Minibinder variants against Vibrio SpaK

The target was the surface presentation of antigens protein SpaK, from Vibrio. Its site combined a helix-and-loop surface, carrying both hydrophobic and acidic side chains, with an exposed strand edge.

Target sequence: MPPPIHSMNSQPVLNQELDTLISHFLVNIGLSPETLRDLHAENTLAIQIQGLPDVMLSRMNSGLWLWSQLPDLTNSKLMDYAAPVLSLIIPPLEGVEGGQVTLGLGDNGYELKALVSSQMLAEENGLETVFRGFSNKLALLQHELQLGG

Starting minibinder, 93 residues: STRKAFFIIDKNGIEKIVLEIVEETDDARTIYQTIVSEEKDANGNTVYKRNNVVVTKPYKKEGDKKEKPTIIKLDYSEITKAEYLTLLAEILN

This is the structural model for those sequences.
Amino acid sequence: MPPPIHSMNSQPVLNQELDTLISHFLVNIGLSPETLRDLHAENTLAIQIQGLPDVMLSRMNSGLWLWSQLPDLTNSKLMDYAAPVLSLIIPPLEGVEGGQVTLGLGDNGYELKALVSSQMLAEENGLETVFRGFSNKLALLQHELQLGG
Amino acid sequence: STRKAFFIIDKNGIEKIVLEIVEETDDARTIYQTIVSEEKDANGNTVYKRNNVVVTKPYKKEGDKKEKPTIIKLDYSEITKAEYLTLLAEILN
Repeated sequence: MPPPIHSMNSQPVLNQELDTLISHFLVNIGLSPETLRDLHAENTLAIQIQGLPDVMLSRMNSGLWLWSQLPDLTNSKLMDYAAPVLSLIIPPLEGVEGGQVTLGLGDNGYELKALVSSQMLAEENGLETVFRGFSNKLALLQHELQLGG
Repeated sequence: STRKAFFIIDKNGIEKIVLEIVEETDDARTIYQTIVSEEKDANGNTVYKRNNVVVTKPYKKEGDKKEKPTIIKLDYSEITKAEYLTLLAEILN
């Protein structure tokens, strides 16, 4: 009998693996183990870094997403700065599934988002690497669009 | 509120000294951490670091349909030796 396919039908196991990865990430940024107990069941965490839009860390559909809302970004501003924006989003970001971050229009305005690749989820420091790269790209985007504030 | 001081060793073997203050309000539980360390930079020079972490977990209120996310604020700085020793004295007090 062949072994079962391990694709998307291992949702409960994947959620435990994501909990462990998120916990390791949070310990690496300095949270105490006692604090981590309160965070185990969270679907979304908001990471606030001074000078940046919040970076949301969400588990969705067997994956881990990084995303940030850009409420000050208007259509007009995006069109005025289209060339530098494209320069920032076209290059791939390490550890992002599919390569590039996505700048999209959601229900509450523009957002930047990226799905963390399964390869990076398997690495001990993979989430930190993607988070750092995403945050840097977000900072550069905010700077080019003269947002913040 | 509660106050505790302790140390942790991160995955790279770096000892970090933590002051933790926990506050409860009607709306949320908030954890404040001041984390300081003495480290070596890429050139072997001693550097001193501070990371301020604030974790806010809003309470669920009756009738809320949306889950409110836990908010984690990070404020990281390289600091001087004098600032480090001042913070260390405050943490160990």

All structures and binding changes described here were predicted by a computational model, not observed in experiments.

In the starting design, the binder's fifth strand paired with the target backbone at A46 and Q48, while its other strands lay across target residues N28 to E42. Each round made replacements in the reference, meaning the best binder so far, and was judged against it.

Round 1 made L74N in the fifth strand, where the leucine had rested against target I29 and I47 and shared a backbone hydrogen bond with Q48. The replacement was predicted to be deleterious. No reliable pose emerged, but a small polar amide probably suited this hydrophobic patch poorly.

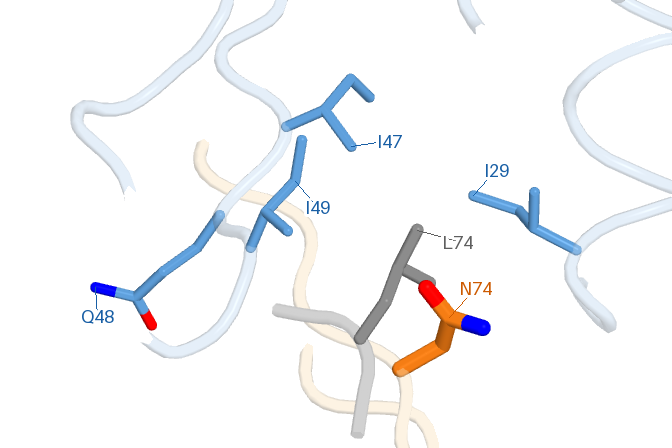
L74N beside target I29, I47, Q48 and I49, with the old side chain gray, the new one orange and target residues blue. Dashes in these pictures mark polar contacts in a single prediction; a bond that most other predictions lack is treated as absent in the text.

Round 2 tried V55H, at a fourth-strand valine that had touched target L31 and T35. The predicted effect was strongly negative. The complex could not be modelled with confidence; the larger, more polar ring may not have fitted the space.

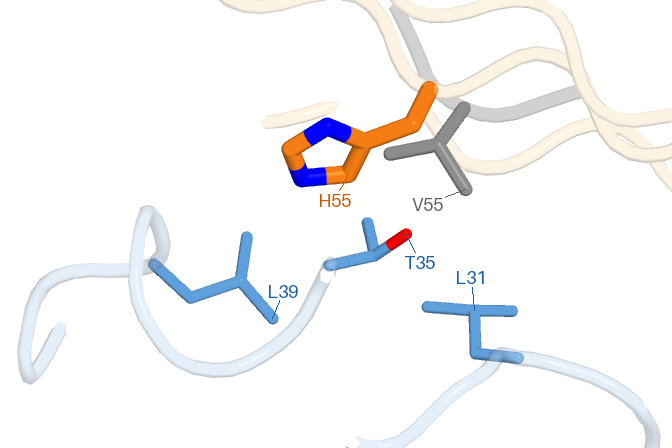
V55H with target L31, T35 and L39.

Round 3 combined K11H+P69M+K73N. In the binder's loops, K11 had contacted target N28 and P69 had contacted target T44 and A46, while fifth-strand K73 lay against target Q48. The set was expected to hurt. With no dependable pose, the loss could not be traced to any one replacement.

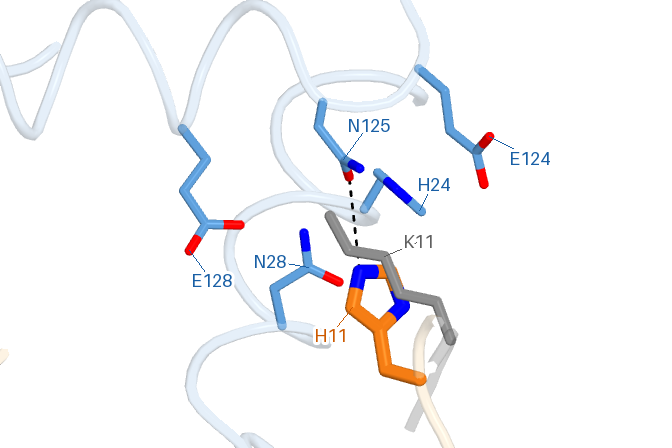
K11H near target H24, N28, N125 and E128.

Round 4 made K16L in the second strand, where the lysine had only grazed target N28. This was predicted to be neutral, and the starting design remained the reference. The leucine formed no lasting contact, suggesting a position outside the working interface.

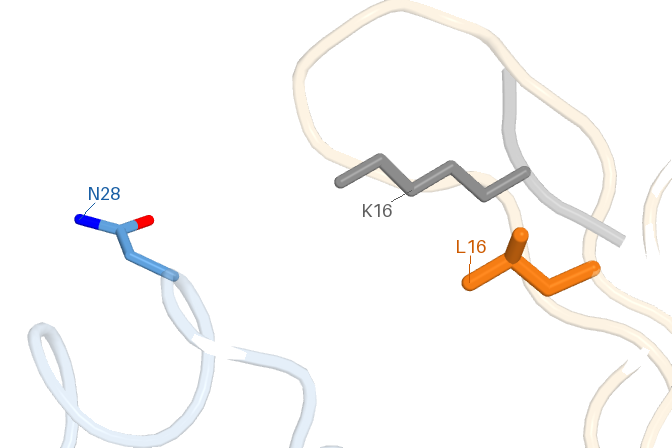
K16L with target N28.

Round 5 introduced Q33D in the third strand, where the glutamine had hydrogen-bonded to target S32. It was predicted to boost binding and entered the reference. The aspartate bonded to both S32 and T35 of the target. Its short carboxylate side chain was probably well placed to accept hydrogen bonds from these hydroxyl-bearing residues at the start of a helix.

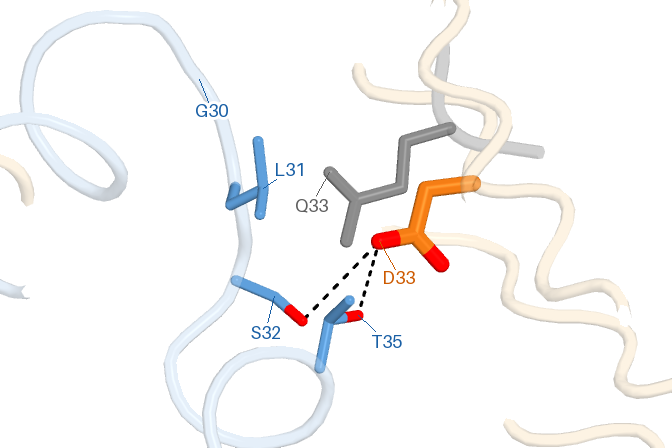
Q33D with target G30, L31, S32 and T35.

Round 6 tested I8L+K57Q+K73R+L74H. Binder I8 had brushed target P33, and binder K57 had bonded to the backbone of target D38 and formed a salt bridge with E42. Binder K73 and L74 had touched target Q48 and I29, respectively. By the model, this variant was much less likely to bind. Binder Q57 kept the backbone bond but lost the salt bridge, L8 had no stable contact, and R73 and H74 kept their predecessors' partners. The missing charge pair and a polar ring beside target I29 were both plausible causes.

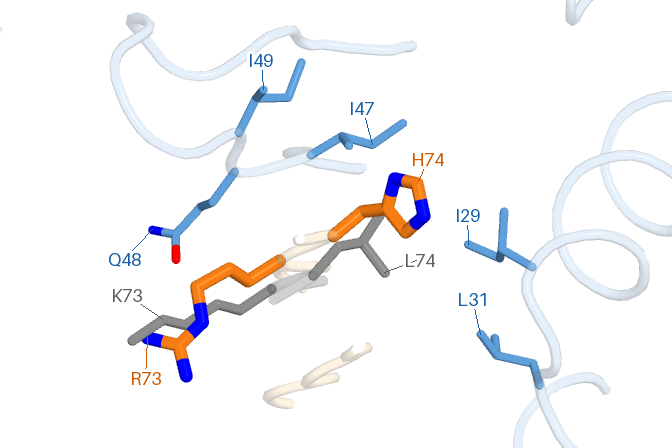
L74H+K73R with target I29, L31, I47, Q48 and I49.

Round 7 made T70K in the fifth strand. The threonine had nestled against target L39 and L45, hydrogen-bonded to E42 and paired with the A46 backbone. The replacement was predicted to diminish binding sharply. It gave no trustworthy pose, though lysine was probably too long and too charged for this partly hydrophobic niche, despite the acids nearby.

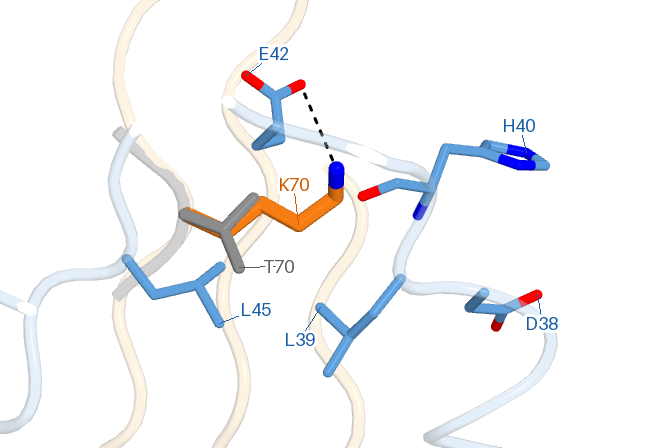
T70K among target D38, L39, E42 and L45.

Round 8 brought F6S+F7P+L74F. In the first strand, F6 had touched target S32 and E34, and F7 had no regular partner; binder L74 had met target I29 and the Q48 backbone. The predicted effect was strongly positive, and all three replacements were carried forward. Binder F74 reached target I29, G30, L31, I47 and I49, and its backbone pairing extended to Q50. Binder S6 only skimmed target E34, P7 stayed clear, and binder V53 and V55 loosened from target L31. Fuller coverage of the hydrophobic patch was a likely contributor, but L74F was not tested alone.

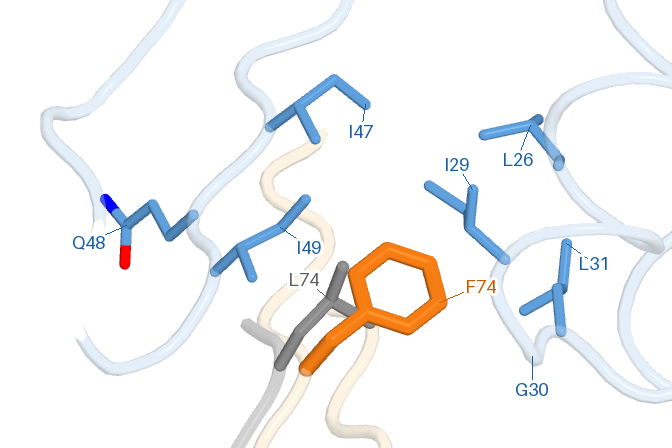
L74F with target I29, G30, L31, I47 and I49.

Round 9 changed the third strand with R29K+D33L+I35L. Binder R29 had formed a salt bridge with target D38, D33 had bonded to target T35, and I35 had grazed target G30. The combination was expected to hurt badly. Binder K29 preserved the bridge, and the leucines at 33 and 35 met target L31 and G30, but position 33 lost its hydrogen bond. The added packing apparently could not replace that polar contact, although the other replacements may have contributed.

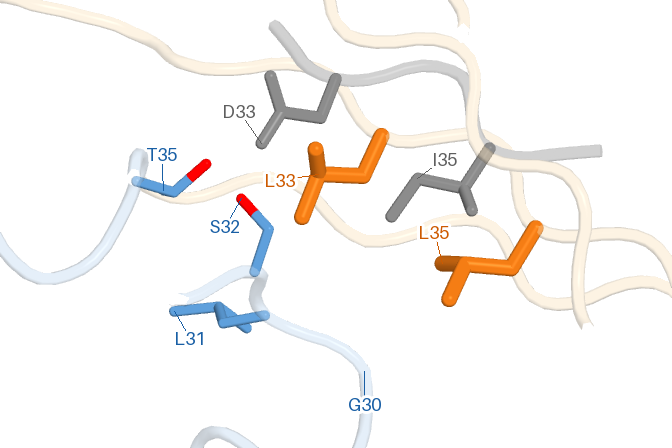
D33L+I35L with target G30, L31, S32 and T35.

Round 10 tried I35Y+V53S+T70L. Binder I35 and V53 had lightly touched the target's G30–L31 loop, while T70 had engaged target E42, L45 and A46. The set was predicted to be deleterious. Binder Y35 and S53 stayed marginal. L70 added packing against target L39 and a backbone bond to T44, but gave up the hydrogen bond to E42. That loss, with those of hydrogen bonds to target N28 and Q50 elsewhere, may have outweighed the gains.

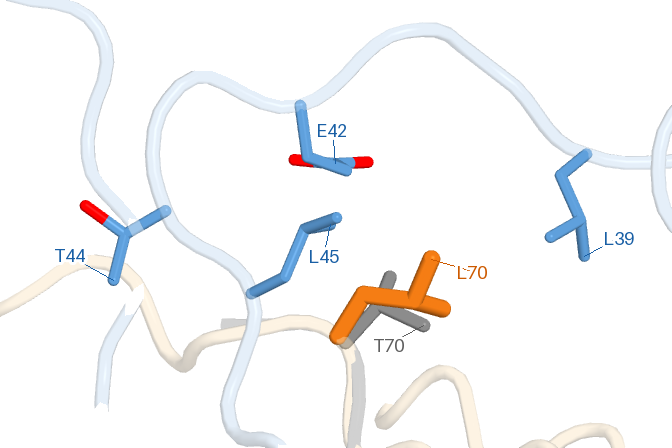
T70L with target L39, E42, T44 and L45.

Round 11 combined V55Q+T70A+I72D+D75H. Binder V55 had skirted target L31, T35 and L39, and binder T70 and D75 had bonded to target E42 and Q50, respectively. Binder I72 had leaned on target L26 and I47 while pairing with A46 and Q48. The model made this variant far less likely to bind. No credible pose was obtained. A charge at hydrophobic position 72, in the middle of the paired strand, was a reasonable suspect among the four.

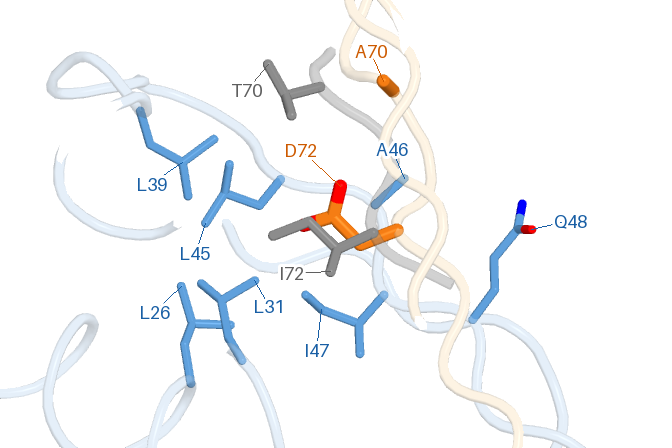
I72D+T70A, laid onto the earlier design's pose, with target L26, L31, L39 and L45 to Q48.

Round 12 made D33Q+P69Y+T70K+D75N. Binder D33, T70 and D75 had hydrogen-bonded to target T35, E42 and Q50, respectively, and binder P69 had sat against target T44 and M56. The predicted effect was strongly negative. Binder Q33 and N75 kept those bonds, Y69 also reached target W67, and K70 spread toward target D38 and L39 while losing the E42 hydrogen bond. The contacts alone did not explain so large a drop, but rounds 5 and 7 pointed to D33Q and especially T70K.

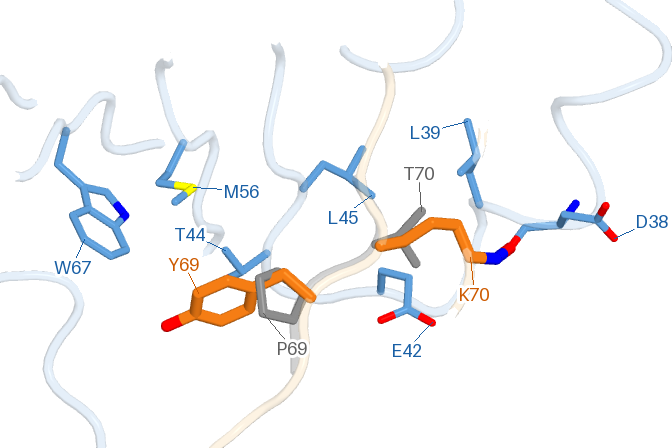
T70K+P69Y with target D38, L39, E42, T44, M56 and W67.

Round 13 tested K11N+T70V+F74L+Y76W. Binder K11 and T70 had bonded to target N28 and E42, and F74 had covered the hydrophobic patch. Binder Y76 had touched target I29 and I49 and bonded to the I29 backbone. Together the replacements were predicted to diminish binding. Binder N11 found bonds to target H24 and N28, but V70 lost the bond to target E42, L74 covered less, and W76 made no sustained contact. Weaker anchoring along the fifth strand seemed the likeliest reason.

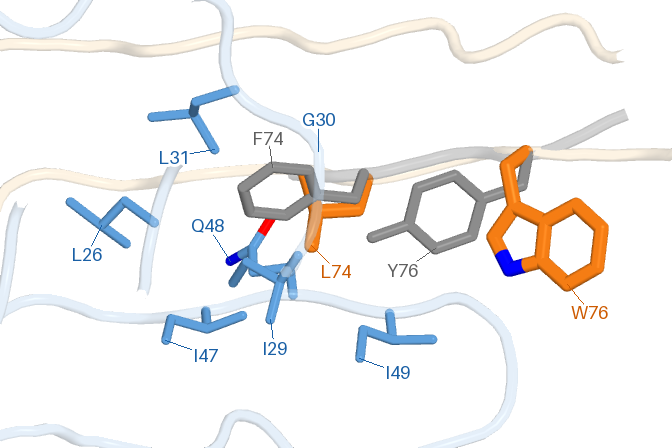
F74L+Y76W with target I29, G30, L31, I47 and I49.

Round 14 tried K4R+I35V+E67D. Binder K4 had formed a salt bridge with target E34, I35 had brushed target G30, and the binder's loop residue E67 had no fixed partner. The set was predicted to be neutral and was not kept. Binder R4 preserved the bridge, while V35 and D67 made no lasting contact. These conservative changes probably left the important chemistry intact, even though binder D75 let go of target Q50.

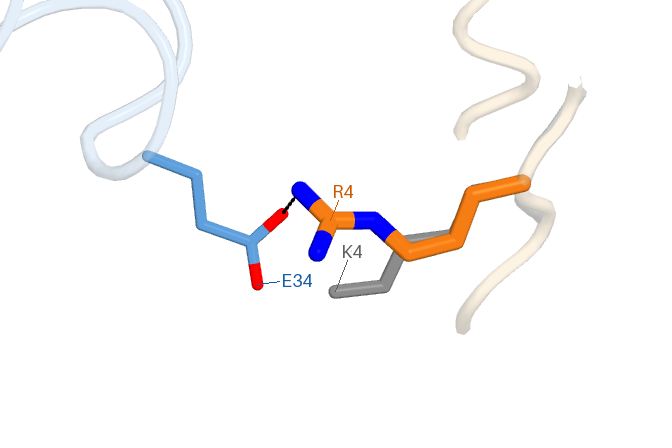
K4R with target E34.

Round 15 made S6F+E20H+N51L+F74L. Binder S6 had skimmed target E34, and second-strand E20 had bonded to target T35 while sitting near the like charge of target D38. Fourth-strand N51 had been unengaged, and F74 had covered the hydrophobic patch. The combination was predicted to be beneficial and became the reference. Binder F6 met target S32 and E34, H20 kept the bond to target T35 without the repulsion, and L51 settled on target G30. Binder L74 packed only against target I29 and I49 but retained backbone pairing with Q48 and Q50. Charge relief and new packing plausibly offset the smaller side chain, though no replacement was isolated.

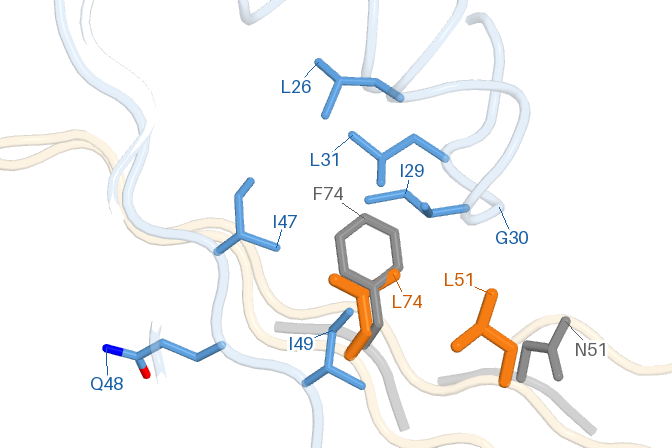
F74L+N51L with target I29, G30, L31, I47 and I49.

The round 15 design was the best overall and, by the model, far more likely to bind than the start. Its predicted interface was confident, and its net changes were F7P+E20H+Q33D+N51L.

Final sequence: STRKAFPIIDKNGIEKIVLHIVEETDDARTIYDTIVSEEKDANGNTVYKRLNVVVTKPYKKEGDKKEKPTIIKLDYSEITKAEYLTLLAEILN

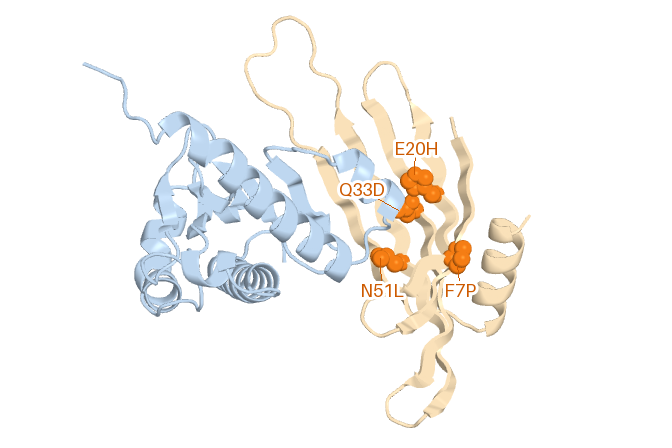
The whole final complex, with the target pale blue, the binder pale orange and side chains that differ from the start as orange spheres.

The predictions favored a binder whose fifth strand paired with target A46, Q48 and Q50, with hydrophobic I72, leucine or phenylalanine at 74, and Y76 bonding to the backbone of target I29. Threonine appeared best at binder position 70, probably because it was compact and could bond to target E42; every variant that replaced it fared worse, although only lysine was tested alone.

Across the helical surface, the predictions favored aspartate at binder position 33, facing target S32 and T35. The best designs also kept positive side chains at binder positions 4, 29 and 57, opposite target E34, D38 and E42. Binder F6, H20 and L51 had support only as a group, and P7 had no evident interface role. The predictions argued against asparagine at 74, histidine at 55 and lysine at 70 and, less directly, against histidine at 74, leucine at 33 and an acid at 20 or 72.